The target was a YrhB family protein from Streptomyces.

Target sequence: MIEESRARELAEEFAKGYSLEMEFAIMPRPPVRRGDIAYFGCQSATFLRTRNWRDMAVGGGPVAVNLVTGECRMLGADEAAEMEL

Starting nanobody binder, numbered sequentially along the chain: QVQLVESGGGLVQAGDSLRLSCAASGRTFSILYMGWFRQAPGKERERVASILRTFSLIDYADSVKGRFTISRDNAKRTLYLQMNTLKPEDTAVYYCAALDTSGNAYWGQGTQVTVSS

All structures and outcomes reported here were predicted by computation, and none was measured experimentally.

## Candidate 1: A98V

The A98V substitution was predicted to be roughly neutral for affinity. Alanine at this CDR3 position only grazed target W53, and the larger valine did the same, so the added methyl groups apparently found little to engage. The starting design was retained.

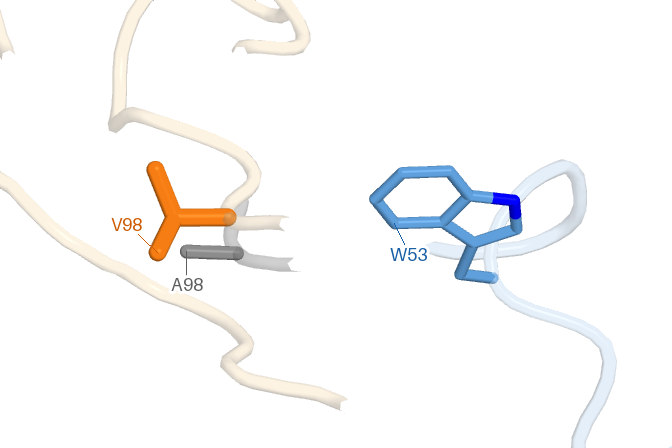
Close-up of A98V with target W53, showing the old side chain in gray, the new one in orange and the target in blue. Throughout, dashed lines are the polar contacts of just the one model drawn; the discussion ignores those that don't recur across predictions.

## Candidate 2: S56G

S56G was flagged for a predicted affinity gain. The CDR2 serine had no stable contact with the target, and glycine only brushed target R29, which does little to explain the gain. The loop may have settled differently, since the backbone of neighbouring binder F55 now formed a hydrogen bond to R29. This candidate became the best design so far.

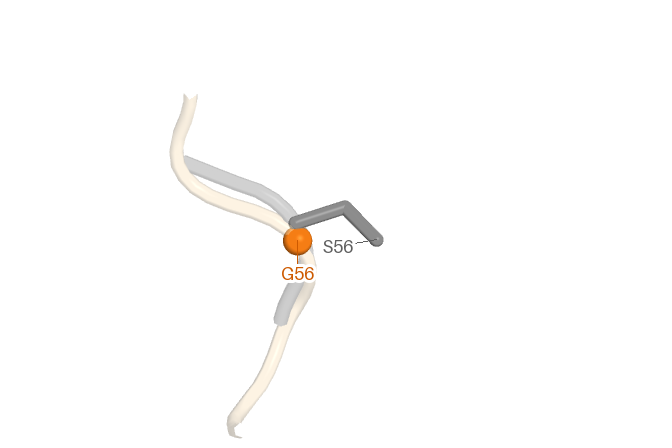
Close-up of S56G, with no target residue near enough to be drawn.

## Candidate 3: F55Y and L57V

The binder was altered in CDR2 by F55Y and L57V, and its predicted grip was greatly loosened. No reliable complex was modelled. Binder F55 had lain among target R29, P31, V32, Y39, F40, G41 and P62, while L57 rested against target R29 and R51. An added hydroxyl may have fitted that largely nonpolar pocket poorly, or valine may have been too short. Neither substitution was kept.

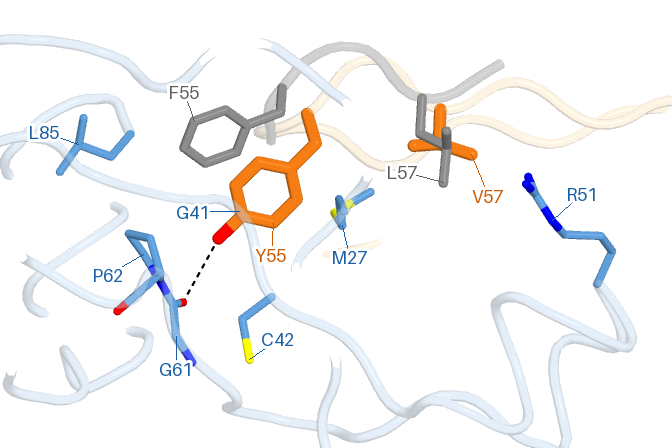
Close-up of F55Y and L57V with target M27, G41, R51, P62 and L85 among the residues drawn.

## Candidate 4: L57I and T101S

The L57I and T101S substitutions reduced predicted affinity relative to the best design so far. In CDR2, isoleucine kept target R29 but exchanged R51 for M27. In CDR3, threonine had rested on target A77, whereas serine only skimmed A77 and V58. Binder F29 and R53 gained contacts with target D78 and A77, respectively, but binder F55 lost its backbone hydrogen bond to R29. Branching nearer the backbone at position 57 may have disturbed the loop. The pair was discarded.

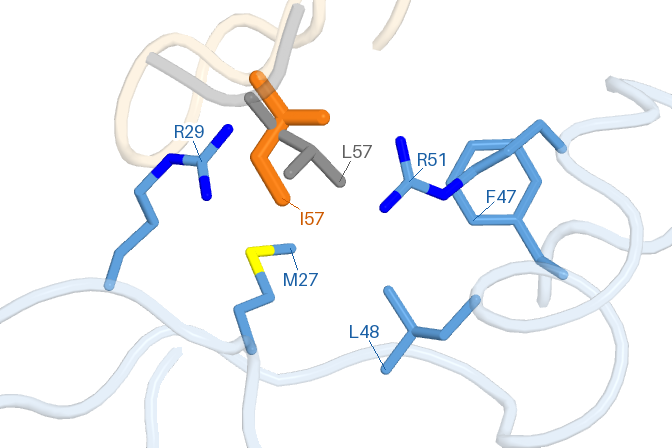
Close-up of L57I with target M27, R29, F47, L48 and R51.

## Candidate 5: R53L, T101G and S102W

R53L, T101G and S102W were flagged for a large predicted affinity loss and were not adopted. Binder R53 in CDR2 had touched target A81, while in CDR3, T101 met target A77 and S102 lay just within reach of V58. Glycine's flexibility or tryptophan's bulk could have unsettled CDR3, but the complex could not be modelled with confidence and the cause remained unresolved.

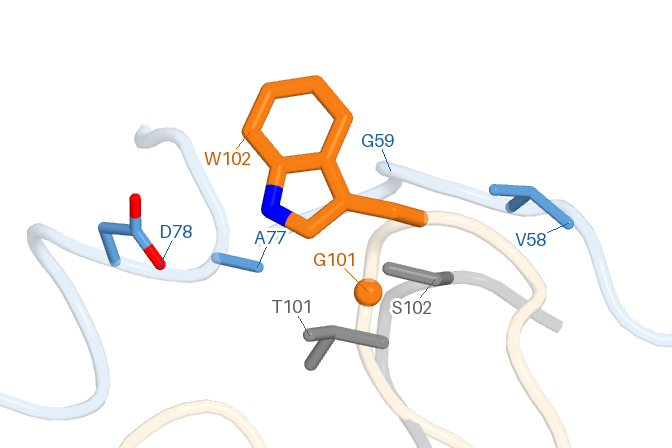
Close-up of T101G and S102W with target V58, G59, A77 and D78.

## Candidate 6: L32W, L52F and T54L

With L32W in CDR1 and L52F and T54L in CDR2, the modelled grip became much looser. All three larger residues still reached the target. Position 32 kept target M56 and traded V58 for A57, position 52 kept M56 and traded F47 for M27, and position 54 added P62 to L85. Binder A105, however, lost target W53. The combined bulk may have shifted the binder's seating, and the candidate was dropped.

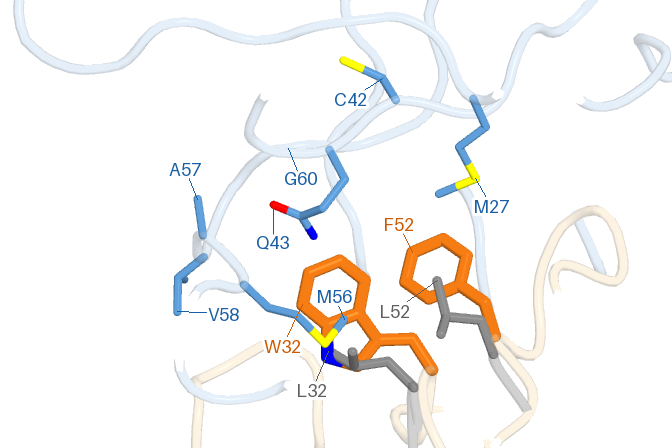
Close-up of L32W and L52F with target M27, M56, A57 and V58 among the residues drawn.

## Candidate 7: F55Q, L57Q and S102K

The F55Q, L57Q and S102K substitutions sharply reduced predicted affinity and left no dependable binding geometry. The glutamines put polar amides in place of the ring in the target's V32, Y39 and F40 pocket and the leucine beside R29 and R51. Lost hydrophobic burial was a plausible cause, although the lysine, replacing a marginal contact with target V58, could not be excluded. None was carried forward.

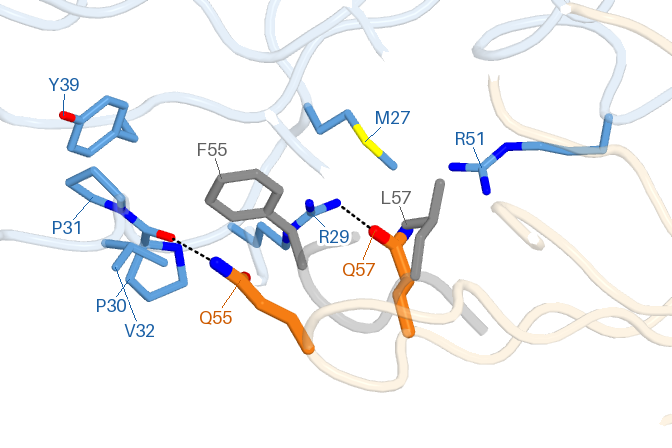
Close-up of F55Q and L57Q with target R29, P31, V32, Y39 and R51 among the residues drawn.

## Candidate 8: Y33L, L52V and F55E

Y33L, L52V and F55E were flagged for a large predicted loss, with the binder's placement uncertain. Binder Y33 in CDR1 had covered target W53 and M56, and L52 had met target F47 and M56. Both were made smaller, while a charge replaced the ring at position 55. Burying a carboxylate in a largely nonpolar pocket would probably be costly. The best design so far was unchanged.

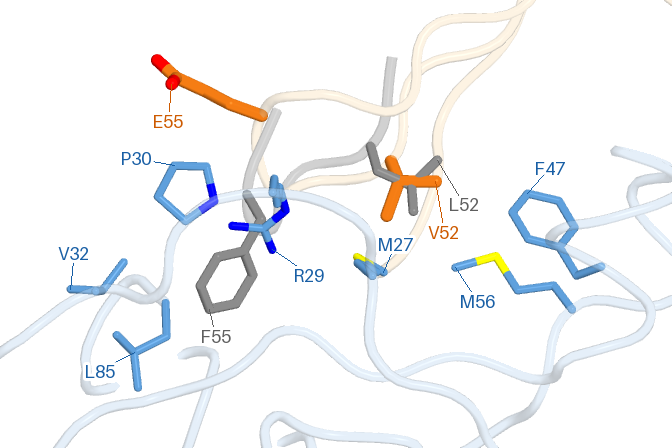
Close-up of F55E and L52V with target R29, V32, F47 and M56 among the residues drawn.

## Candidate 9: Y33W, F55V and D59E

The binder was altered by Y33W, F55V and D59E, which greatly weakened its predicted hold and gave no trustworthy complex. Valine was hydrophobic but probably too small for the space F55 had filled. The other substitutions enlarged the ring against target W53 and M56 and lengthened the CDR2 acid that had formed a salt bridge with target R51. Any of these could have contributed, and all were rejected.

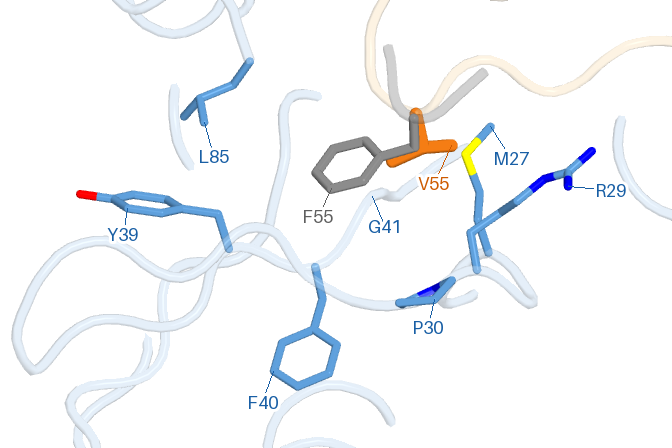
Close-up of F55V with target R29, Y39, F40 and G41 among the residues drawn.

## Candidate 10: R53K and F55L

The R53K and F55L substitutions greatly reduced predicted affinity, and again the binder could not be placed reliably. Lysine preserved the charge beside target A81, and leucine preserved hydrophobicity at position 55 but lacked the flat ring. Together with the earlier F55 variants, this suggested that the pocket favored phenylalanine's shape, although F55 was never changed alone. The pair was set aside.

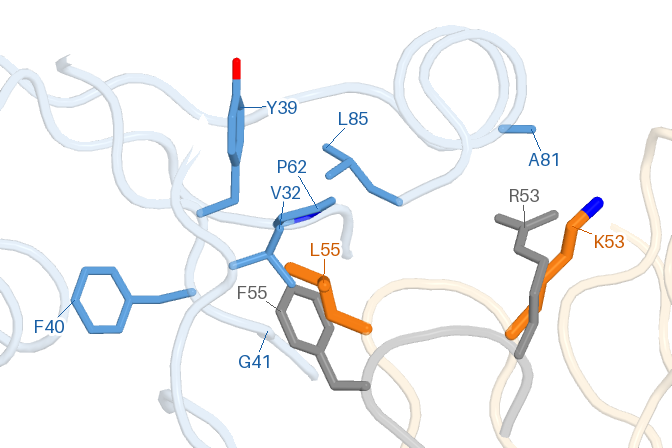
Close-up of F55L and R53K with target V32, Y39, F40, P62 and A81 among the residues drawn.

## Candidate 11: L52M

L52M was flagged as making little difference to predicted affinity. Methionine retained leucine's contacts with target F47 and M56 and also reached M27. The longer, more flexible side chain was evidently tolerated, but its extra reach brought no clear benefit, so leucine stayed.

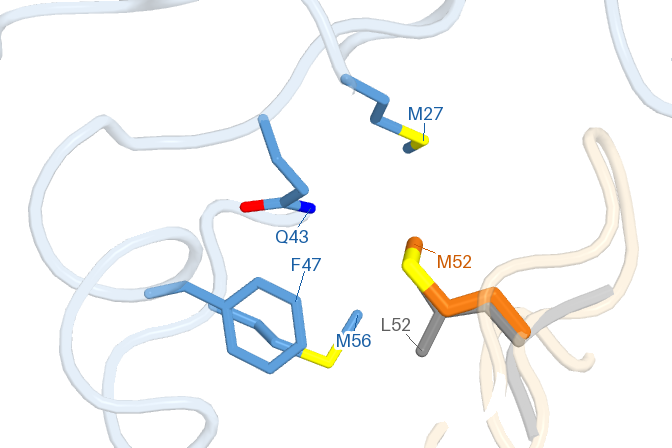
Close-up of L52M with target M27, Q43, F47 and M56.

## Candidate 12: L99K and T101S

The binder was altered in CDR3 by L99K and T101S, and its predicted grip tightened. Lysine gave up leucine's contact with target V58 but still lay along W53 and M56, and it added a hydrogen bond to the W53 backbone. Its hydrocarbon stem and terminal amine thus appeared to suit a nonpolar surface with a carbonyl nearby.

Serine loosened the contact with target A77, as in candidate 4, while binder L32 lost target V58 and binder L52 lost target M56. The new hydrogen bond was a plausible source of the gain, but L99K was not tested alone. Both substitutions entered the best design so far.

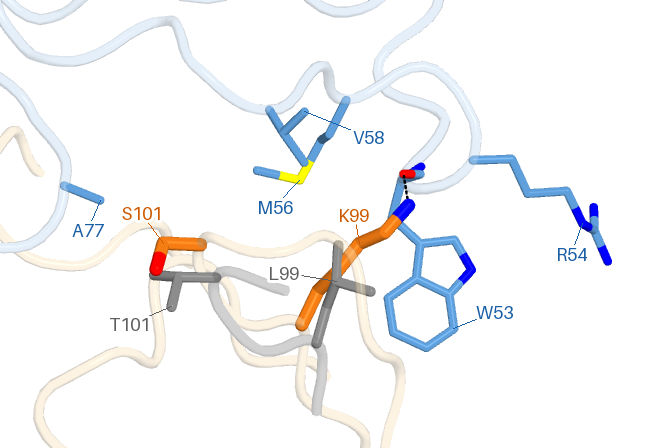
Close-up of L99K and T101S with target W53, R54, M56, V58 and A77.

## Candidate 13: A98Q

The A98Q substitution reduced predicted affinity and was not kept. Glutamine, like alanine, made only glancing contact with target W53, so the effect seemed indirect. Binder L32 gained target M56 and V58, and L52 regained M56, but binder G56 lost a backbone hydrogen bond to target R29 and L57 lost its packing there. The long polar side chain may have shifted the binder at the expense of CDR2.

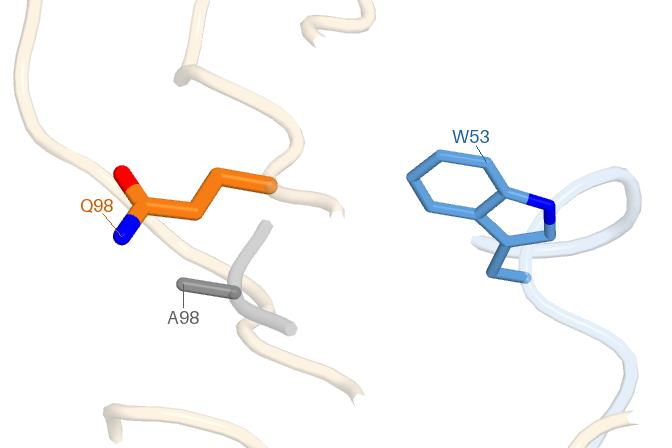
Close-up of A98Q with target W53.

## Candidate 14: L52T, R53T and A105S

L52T, R53T and A105S were flagged for a predicted gain, and this candidate became the best design so far. Threonine 52 kept the contacts leucine then had with target M27 and F47, and serine 105 in CDR3 stayed against target W53. Threonine 53 had no persistent contact, giving up arginine's hydrogen bond to the target L85 backbone.

Elsewhere, binder F29, Y33 and F55 gained contacts with target D78, F47 and P31, respectively, although binder G56 lost its backbone hydrogen bond to R29. Smaller CDR2 side chains may have let the aromatic residues settle closer, but no single substitution could be credited.

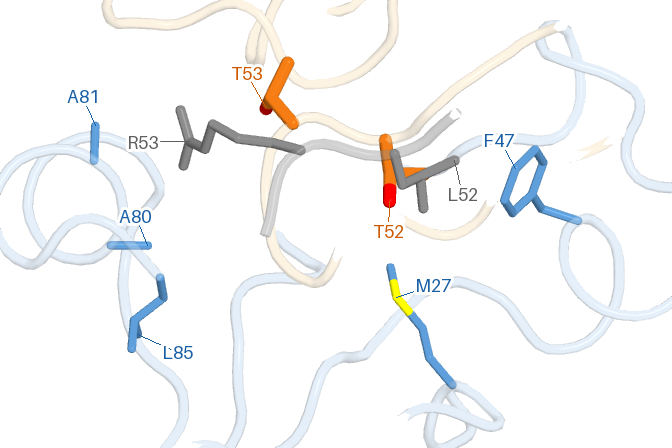
Close-up of L52T and R53T with target M27, F47, A80, A81 and L85.

## Candidate 15: T54W

With T54W, the binder's predicted grip stayed about as it was. Threonine had touched target L85, whereas tryptophan spread across G61, P62, A77 and A80 instead. The site therefore seemed to have room for a large side chain, though broader coverage without L85 gave no clear advantage. The substitution was not adopted.

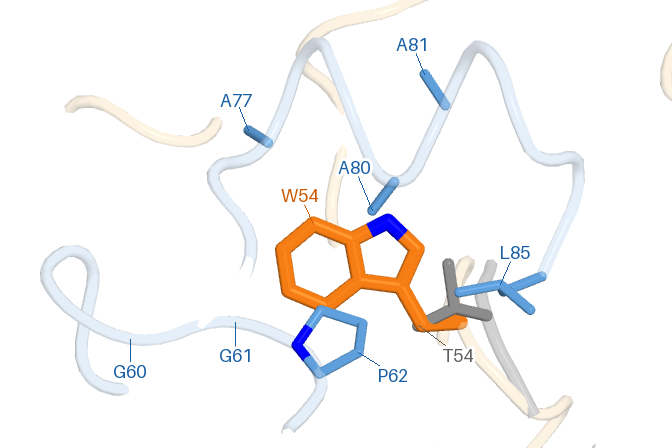
Close-up of T54W with target G61, P62, A77, A80 and L85 among the residues drawn.

## Candidate 16: G56A and L57I

The G56A and L57I substitutions greatly reduced predicted affinity, and no credible complex emerged. Binder G56 had been at the fringe of target R29, while L57 lay against target M27, P28, R29 and R51. Isoleucine had also appeared in candidate 4, which suggested that its shape fitted this patch poorly, although alanine may have added to the loss. Both were discarded.

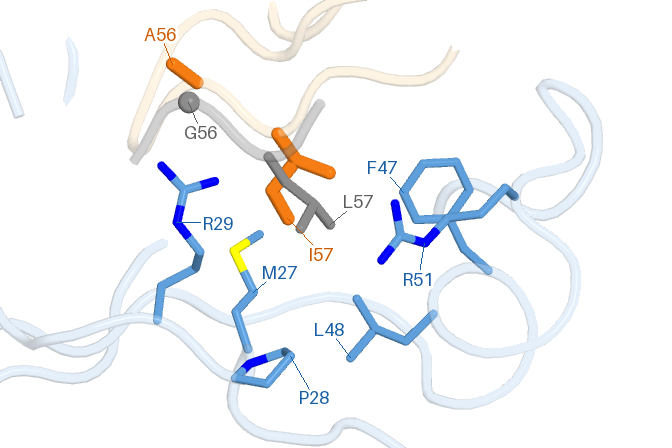
Close-up of L57I and G56A with target M27, P28, R29 and R51 among the residues drawn.

## Candidate 17: T54M and G56D

T54M and G56D were flagged for a predicted affinity gain. Methionine kept target L85 and extended to P62 and A80, a nonpolar patch suited to a flexible hydrophobic chain. Aspartate 56 formed a hydrogen bond to target R29 through its backbone, showing that glycine was not required there. Its charge may also have complemented the arginine, though no salt bridge was modelled. Binder F29 lost target D78, and binder T52 lost target M27. The pair, whose effects were not separated, was carried into the best design so far.

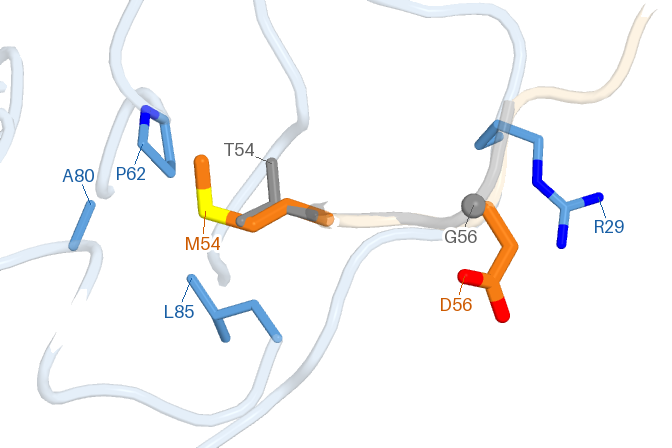
Close-up of T54M and G56D with target R29, P62, A80 and L85.

## Candidate 18: L57E and A97F

The binder was altered by L57E and A97F, and its modelled grip loosened greatly. Glutamate formed salt bridges with target R29 and R51 but gave up leucine's packing, including M27 and P28. Phenylalanine in CDR3 touched target W53, as alanine had. Binder D56 lost its backbone hydrogen bond to R29, and binder K99 lost its packing against W53 and M56 while gaining a hydrogen bond to the M56 backbone. Charge pairing apparently failed to offset the lost packing or possible crowding by the new ring. The candidate was rejected.

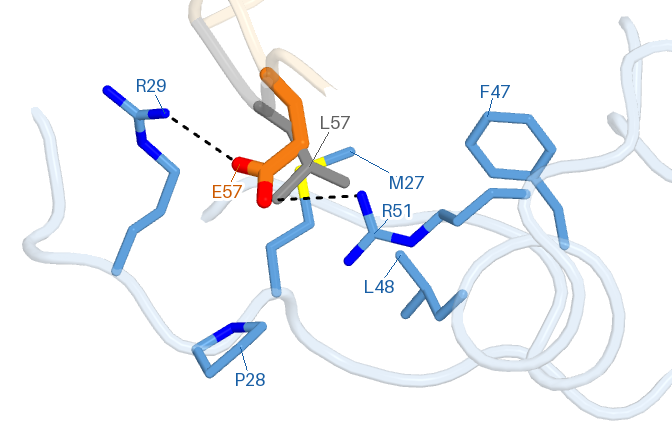
Close-up of L57E with target M27, P28, R29 and R51 among the residues drawn.

## Candidate 19: F29L, L32Y and S101P

The F29L, L32Y and S101P substitutions reduced predicted affinity and were not retained. In CDR1, position 29 remained marginal to target A81, while tyrosine 32 engaged target M56 more fully than leucine had. Proline in CDR3 firmed up the contact with target A77, but binder K99 lost M56. Tyrosine may have competed with the lysine for that surface, or proline may have constrained the loop.

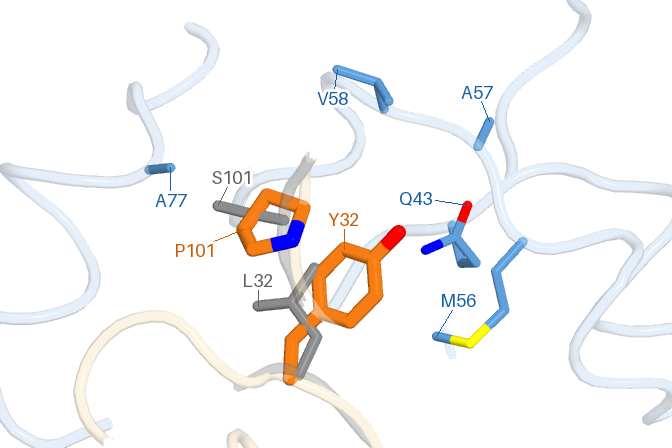
Close-up of L32Y and S101P with target M56, A57, V58 and A77 among the residues drawn.

## Final design and target preferences

Candidate 17 was the best design overall, with a confidently modelled interface and much better predicted binding than the start. It carried L52T, R53T, T54M, S56D, L99K, T101S and A105S.

Final sequence: QVQLVESGGGLVQAGDSLRLSCAASGRTFSILYMGWFRQAPGKERERVASITTMFDLIDYADSVKGRFTISRDNAKRTLYLQMNTLKPEDTAVYYCAAKDSSGNSYWGQGTQVTVSS

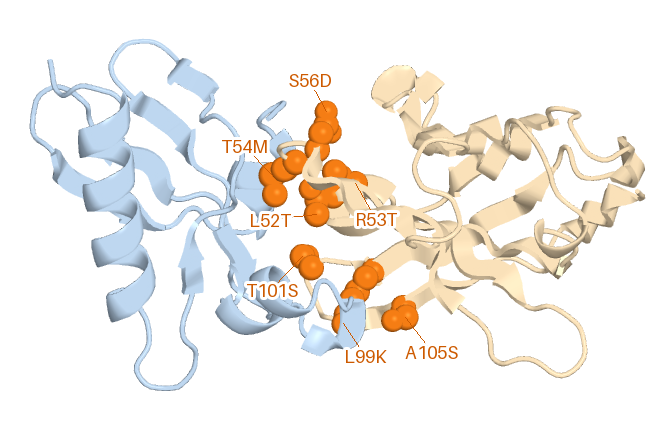
The whole final complex, with the target in pale blue, the binder in pale orange and the side chains that differ from the start as orange spheres.

The predictions favored a CDR2 anchored by phenylalanine 55 in the pocket around target V32, Y39, F40, G41 and P62, with backbone hydrogen bonds to R29 and L85. Beside it, they favored leucine 57 against target M27, P28, R29 and R51, and aspartate 59 paired with R51. The best combinations added small threonines at 52 and 53, a flexible hydrophobic methionine at 54 and aspartate at 56.

A second anchor formed around target W53, which was enclosed by binder Y33, A97, K99 and S105 and by framework F37 and W107. Here the predictions favored aromatic surfaces, small residues at 97, 98 and 105, and a lysine at 99 that combined packing with a hydrogen bond to the target backbone. Framework R47 added a hydrogen bond to the backbone of target R51.

The predictions disfavored glutamine at 98 and every candidate that replaced binder F55 or L57 or put an aromatic residue at 32, although those latter changes always came with others. Extra bulk or new salt bridges were not favored when they came at the cost of the existing fit at these two anchors.